Target, a carrier domain-containing protein from Actinomycetes (possibly a single domain of it): MNHDQAKAFVRQAVQRVVPDADFTGLDPGVSLRDTFELDSLDFLEFVEALAELSGTELTEDDYPVLDTWDGCAARLVAEASTSTQGRSG

Starting design, a 92-residue minibinder: SREAERGLVKRVLREAFEKQFGGKPTEEAVLRFAEKVVRVFGRRLELPEERKEEIRRFFARRVLPLAGGRKRKLSEEEIDRLVDELVDILFR

This is the structural model for those sequences.
């Protein structure tokens, strides 16, 4: 999973919670919670959707870093990298 | 774990209830909130339809009568009691 794919998963997860969420021109460094006015239930739904779409296991310990578009994407990329075992090939 | 999951759900619900009932919510707002609870936790906890209907009945019987014409905010104790009852339904 590359960073652009991860960003697409994050956008799709937000759009499951806020169907009309518009990411056009959005600074990937701004808070998604503030931008889309997500409450605690919305955030929980977002994280669950993100985990499902990306195939990534996310726990409560991840919540503090799941704030910005880029930050969420970076977390997904980091998890995919740790699950990859290098072999010659 | 199930105990850790219950703790998270309780914290999330308490925060959501305080936000929703910190003022004087309309009946429509309560019904929208009820459906959000059903959607979020129905999926997260993989609840059967009968459990989802039990949650809807909880909101109709226990929460909806407290909305609308109420002249004061729900107390912290009232919110705690409602949250505890709902968590019990979710994890039954």
């Amino acid at each position: 999973m590359n960073h652009d794919q991860a960003k697409a998963f994050v956008r799709q997860a937000v759009q499951r919670v806020v169907p009309d969420a518009d990411f056009t021109g959005l600074d990937p460094g701004v808070s998604l919670r503030d931008t889309f006015e997500l409450d605690s239930l919305d955030f929980l739904e977002f994280v669950e959707a993100l985990a499902e779409l990306s195939g990534t296991e996310l726990t409560e310990d991840d919540y503090p870093v799941l704030d910005t578009w880029d930050g969420c994407a970076a977390r997904l990329v980091a998890e995919a990298s740790t699950s990859t075992q290098g072999r010659s090939g | 774990s199930r105990e850790a999951e219950r703790g998270l759900v309780k914290r999330v619900l308490r925060e959501a209830f305080e936000k929703q009932f910190g003022g004087k919510p309309t009946e429509e707002a309560v019904l929208r909130f009820a459906e959000k609870v059903v959607r979020v936790f129905g999926r997260r906890l993989e609840l059967p339809e009968e459990r989802k209907e039990e949650i809807r009945r909880f909101f109709a019987r226990r929460v909806l009568p407290l909305a609308g014409g109420r002249k004061r905010k729900l107390s912290e104790e009232e919110i705690d009691r409602l949250v505890d009852e709902l968590v019990d339904i979710l994890f039954r």

The site on the target was mostly helical, with the hydrophobic L41 and L44 lying beside S40, Y63 and the acidic D39, D42, E45, E48, E52 and E60. Binder helix 1 ran from target E60 and Y63 past S40 to the loop residue D39, while helix 2 covered target L41 and the acids from D39 to E52. All structures and binding outcomes here were predicted by computation, and none was measured. Each step added mutations to the baseline, the best design up to that point.

## Step 1: K36N/R43N

Next to the starting design, K36N/R43N was predicted to bind far worse. Binder K36 had formed salt bridges with target D39 and D42, and binder R43 with target E52. Asparagine is short and neutral, so lost charge pairing was a likely cause, although the variant could not be placed reliably on the target.

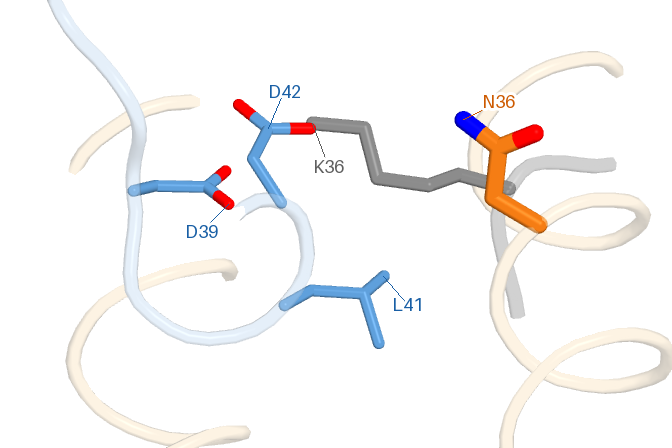
K36N beside target D39, L41 and D42, with the old side chain in gray, the new one in orange and target residues in blue. In every panel, a dashed line is a polar contact in that particular model; a bond that most other predictions lack is treated as absent in the text.

## Step 2: V12W/R44H

The effect of V12W/R44H on predicted binding was detrimental. Binder W12 reached target Y63 but gave up valine's contact with L41 and its backbone hydrogen bond to S40. Binder H44 added a hydrogen bond to target E48, while binder R11 lost its salt bridge with E60. The bulky indole may have shifted helix 1.

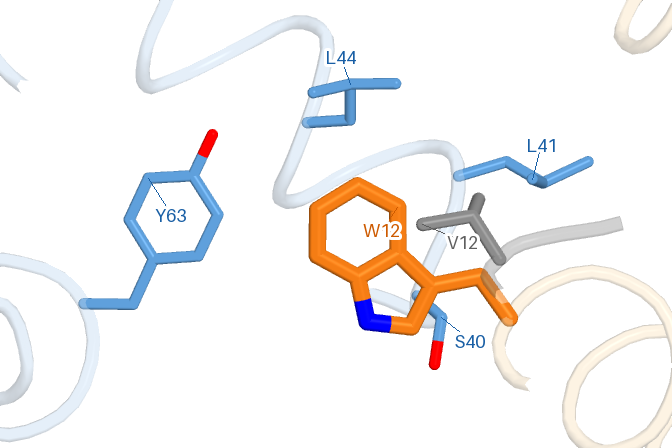
V12W among target S40, L41, L44 and Y63.

## Step 3: K36I/F41M

Carrying K36I/F41M, the design was expected to be a far weaker binder than the baseline, and it yielded no trustworthy complex. Isoleucine could not replace lysine's charge beside target D39 and D42, and methionine removed a ring that had rested on target L41 and L44. Either loss could have contributed.

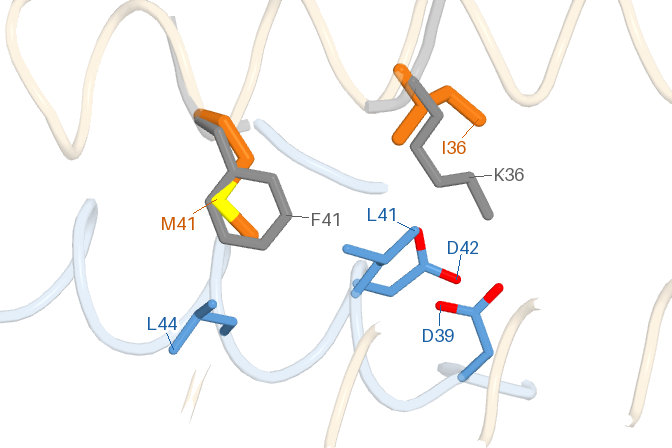
K36I/F41M laid onto the baseline's pose, with target D39, L41, D42 and L44.

## Step 4: E15D/F21M

Set against the baseline, E15D/F21M was a stronger binder in the prediction, and both mutations were carried forward. Binder D15 lay against target S40 as the glutamate had, and position 21 made no consistent target contact before or after. Binder Q20 gained a hydrogen bond to target D39, suggesting an indirect benefit from a small adjustment of helix 1.

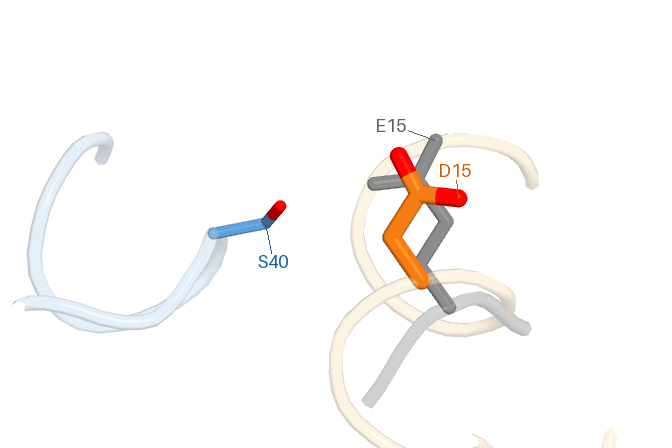
E15D next to target S40.

## Step 5: V37L/F41L

With V37L/F41L, computed affinity rose, and this variant became the baseline. Binder position 37 only grazed target L41 with either side chain. The leucine at binder position 41 kept contact with target L41 but not L44. Binder R11 also lost its salt bridge with target E60, and binder E5 came near that acid. These contacts did not explain the gain.

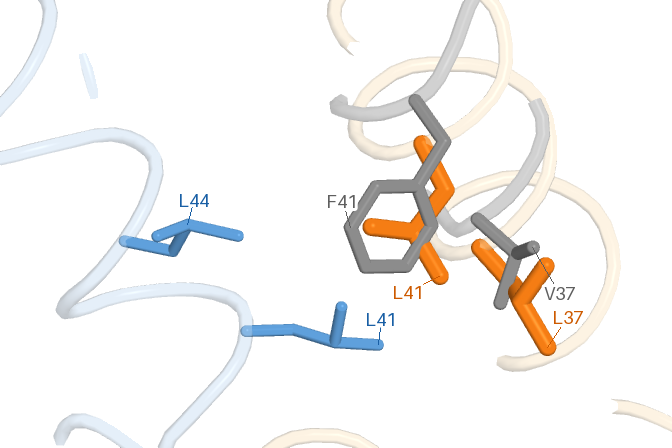
V37L/F41L facing target L41 and L44.

## Step 6: Q20H/R44M

Compared with the baseline, Q20H/R44M was predicted to bind worse. Binder H20 preserved the hydrogen bond to target D39. In this baseline, binder R44 lay on target L44 and paired with E60, whereas methionine only brushed L44 and E48. Losing a positive charge over an acidic surface seemed the likelier cause.

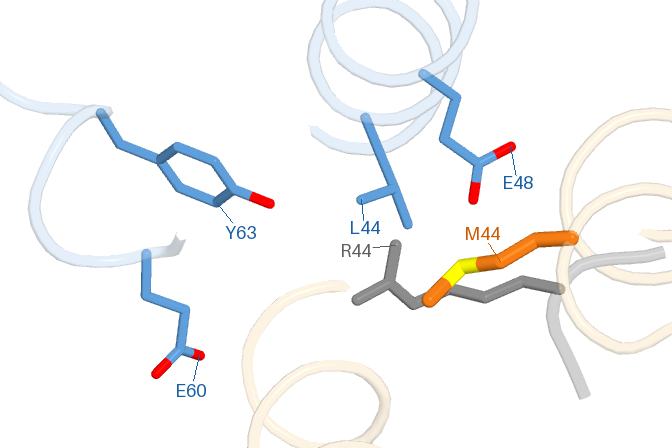
R44M with target L44, E48, E60 and Y63.

## Step 7: L8N/K36M

L8N/K36M had a strongly detrimental effect on modelled binding and left the binder's placement uncertain. Binder L8 had rested on target E60 and Y63, where asparagine would offer less nonpolar surface. Methionine has much of lysine's reach but no charge for target D39 and D42.

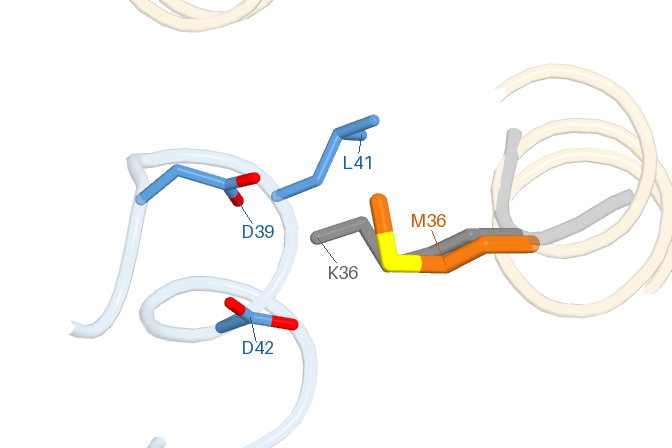
K36M laid onto the baseline's pose, near target D39, L41 and D42.

## Step 8: V12F/V40L

Bearing V12F/V40L, the design was predicted to be a much weaker binder than the baseline. Binder F12 left target L41 and reached F43, L44 and Y63, while binder L40 kept valine's partners, target L41, L44 and E45. Binder K36 came off target L41. The larger side chains may have wedged the surfaces out of their preferred fit.

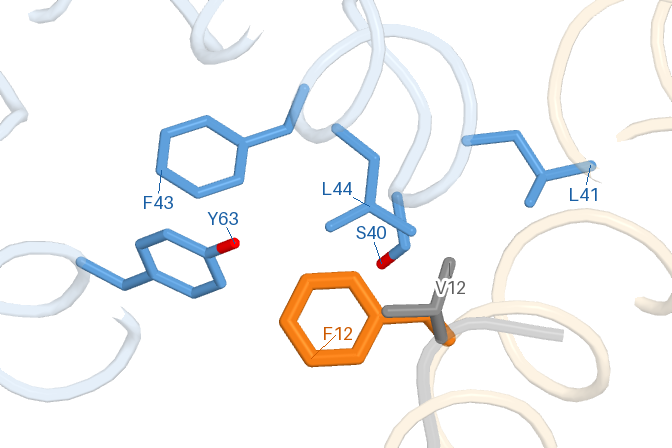
V12F among target S40, L41, F43, L44 and Y63.

## Step 9: A16Y/R43A

The A16Y/R43A variant, set against the baseline, was modelled as a far weaker binder. Binder A16 had sat against target D39 and L41, but tyrosine only skimmed S40. Binder D15 and Q20 lost their hydrogen bonds to target S40 and D39, although binder R11 regained E60. Binder R43 had by then only a marginal contact with target E48 to lose, so crowding at position 16 was the more plausible cause.

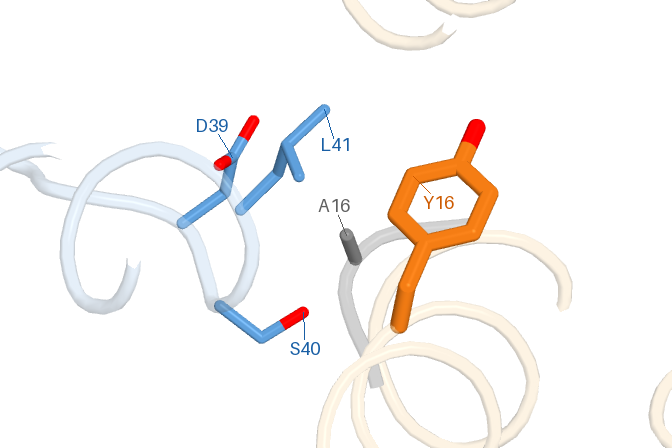
A16Y beside target D39, S40 and L41.

## Step 10: K36V/R43E

When K36V/R43E was introduced, predicted affinity fell steeply, and no dependable binding mode emerged. Valine could not pair with target D39 and D42, and glutamate put a negative charge at a position that had been near target E48. Both mutations probably worsened the charge match with the site.

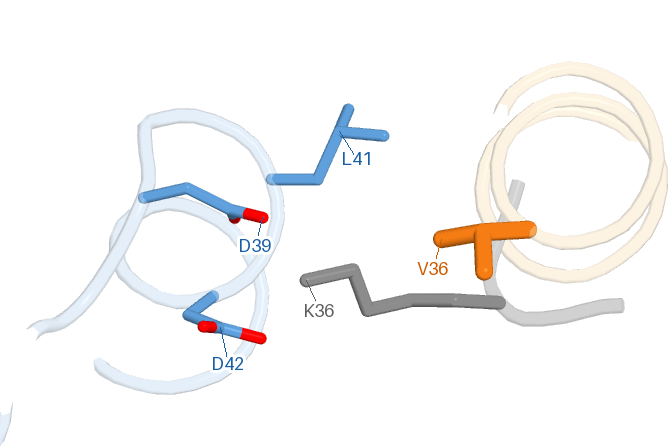
K36V with target D39, L41 and D42.

## Step 11: K36W/L37F

Next to the baseline, K36W/L37F was predicted to bind far worse. The complex was too uncertain for new contacts to be read. Binder K36's salt bridges to target D39 and D42 were no longer possible, and adjacent aromatic rings may also have been too bulky for the space over target L41.

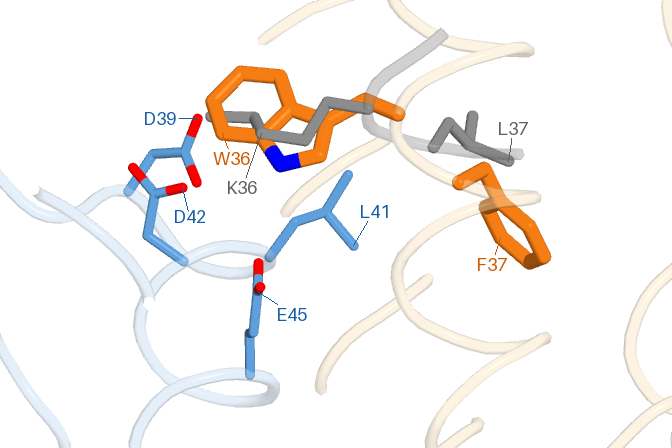
K36W/L37F near target D39, L41, D42 and E45.

## Step 12: F33L/R43K

The effect of F33L/R43K on computed binding was about neutral, and the baseline was retained. Binder L33 kept only a trace of phenylalanine's contact with target L41. Binder K43 settled against target E48 and formed a salt bridge with E52. The loss and gain may have cancelled, or neither may have mattered much.

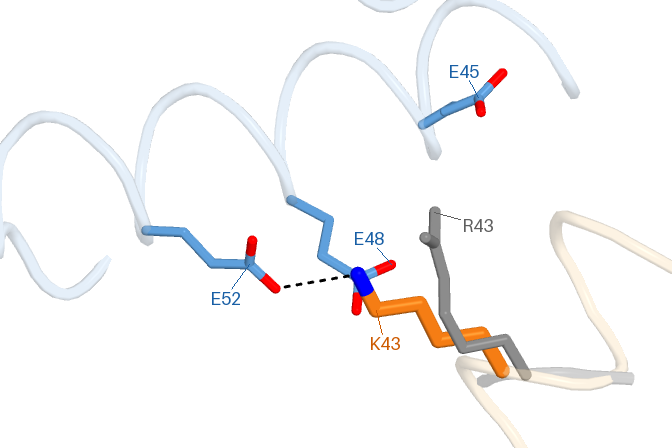
R43K facing target E45, E48 and E52.

## Step 13: L8R/K19E

Carrying L8R/K19E, the design was expected to be a weaker binder than the baseline. Binder R8 stayed on target E60 but lost Y63. Binder E19 gained a salt bridge with target R33 and hydrogen bonds to S40, yet brought its negative charge close to D39, and binder D15 lost its hold on S40. The new polar contacts apparently did not cover these costs.

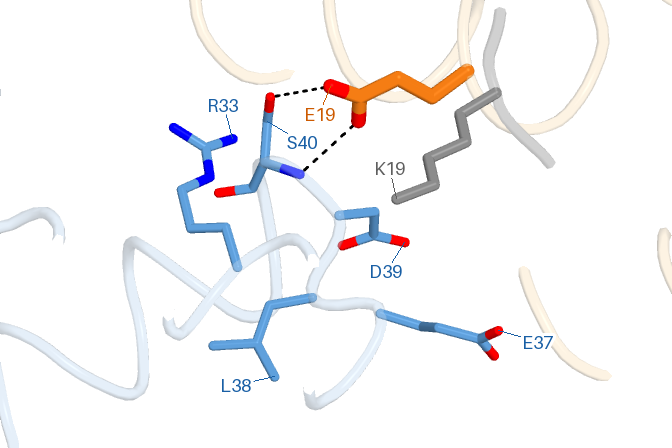
K19E with target R33, E37, L38, D39 and S40.

## Step 14: V12Q/R43K

Against the baseline, V12Q/R43K was predicted to be a stronger binder, and both mutations were kept. Binder Q12 lay on target S40 and L44, where valine had touched S40 and L41. Binder K43 formed a salt bridge with target E48 and binder R11 paired with E60 again, though binder K36 and V40 came off target L41. Better charge pairing may have driven the gain, but neither mutation was tested alone.

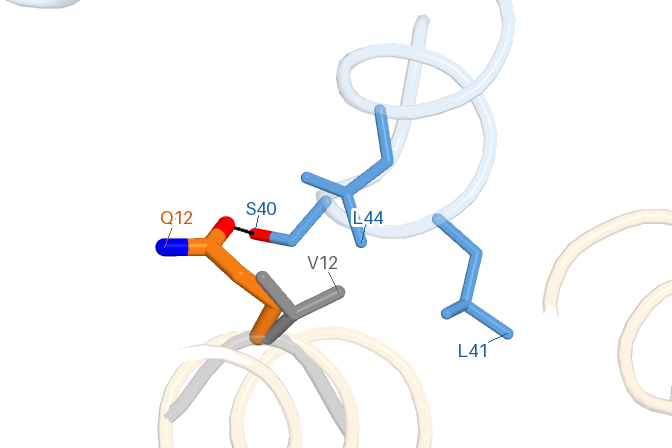
V12Q beside target S40, L41 and L44.

## Step 15: D15H/A16T

With D15H/A16T, modelled affinity dropped sharply. Binder position 15 scarcely met target S40 before or after. Binder T16 touched target S40 and L41, losing alanine's contact with D39. Threonine's branched side chain, which is also less suited to a helix, may have prevented a close approach.

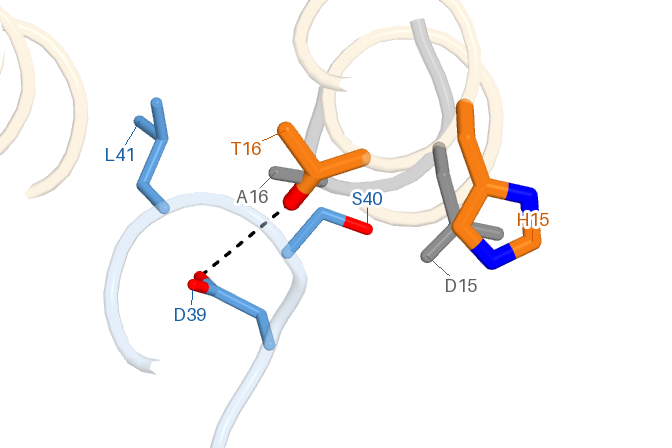
D15H/A16T near target D39, S40 and L41.

## Step 16: A16T/R39K

Relative to the baseline, A16T/R39K was predicted to bind far worse. Binder K39 preserved arginine's salt bridge with target E45, while binder T16 again exchanged target D39 for S40. The same outcome with a different, conservative partner mutation strengthened the case against threonine.

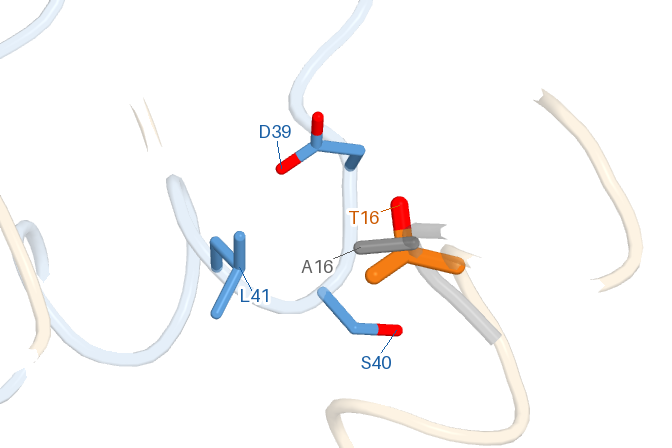
A16T with target D39, S40 and L41.

## Step 17: D15E/A16Y

D15E/A16Y was highly detrimental to predicted binding. Binder E15 rested on target S40, and this time Y16 kept alanine's partners, target D39 and L41. However, binder Q20 lost its hydrogen bond to target D39, and binder K36 and L37 lost their packing against target D42 and L41, respectively. Despite some new contacts, making room for the ring seemed to disturb both helices.

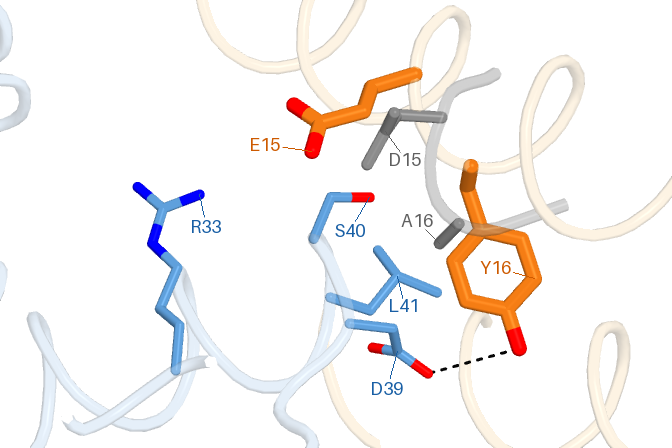
D15E/A16Y among target R33, D39, S40 and L41.

## Step 18: L8D/V40E

Bearing L8D/V40E, the design was expected to be a far weaker binder than the baseline, and its position on the target was unresolved. Binder L8 had touched target E60 and Y63, and binder V40 had touched target E45. Each mutation thus put an acid opposite an acid, probably trading packing for repulsion.

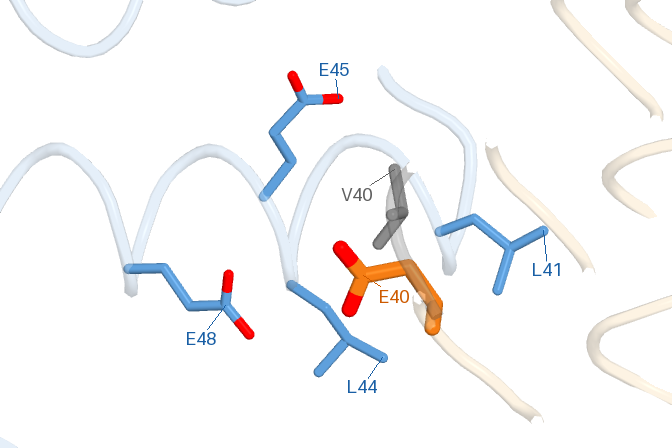
V40E facing target L41, L44, E45 and E48.

## The final design and the target's preferences

The best design came from step 14 and carried V12Q/E15D/F21M/V37L/F41L/R43K. It was predicted to bind far better than the starting design, with a confidently modelled interface.

Final sequence: SREAERGLVKRQLRDAFEKQMGGKPTEEAVLRFAEKLVRVLGKRLELPEERKEEIRRFFARRVLPLAGGRKRKLSEEEIDRLVDELVDILFR

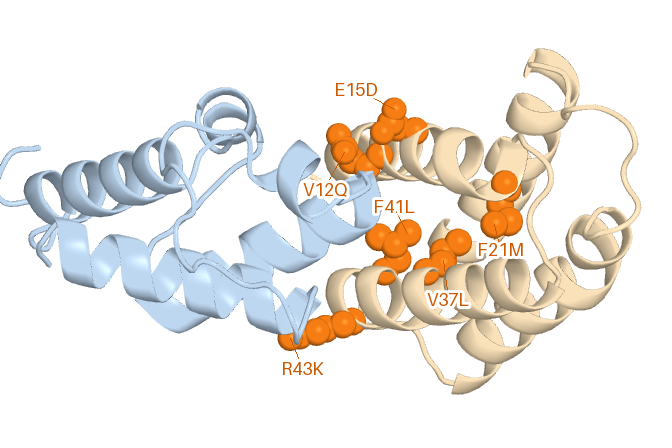
The whole final complex, with the target in pale blue, the binder in pale orange and side chains that differ from the start as orange spheres.

The predictions favored a binder that met the target's acids with positive charge: K36 against target D39 and D42, R39 against E45, K43 against E48 and R11 against E60. The evidence was strongest for K36, since every variant lacking it ranked far worse, although each also carried a second mutation. Binder K19 and Q20 added contacts with target D39.

Around target L41, the favored arrangement combined binder F33, leucines at binder positions 37 and 41, and a small alanine at 16. Binder L8 supplied nonpolar packing against target E60 and Y63, and binder V40 against target E45. At binder position 12, the best design had a flexible glutamine lying on target S40 and L44.

Judging from these paired mutations, the predictions argued against threonine or tyrosine at binder position 16, aromatic rings at 12, replacing binder L8, K36, V40 or R44, and adding acids opposite the target's own. They favored a close fit with matched charges over larger side chains that simply touched more of the target.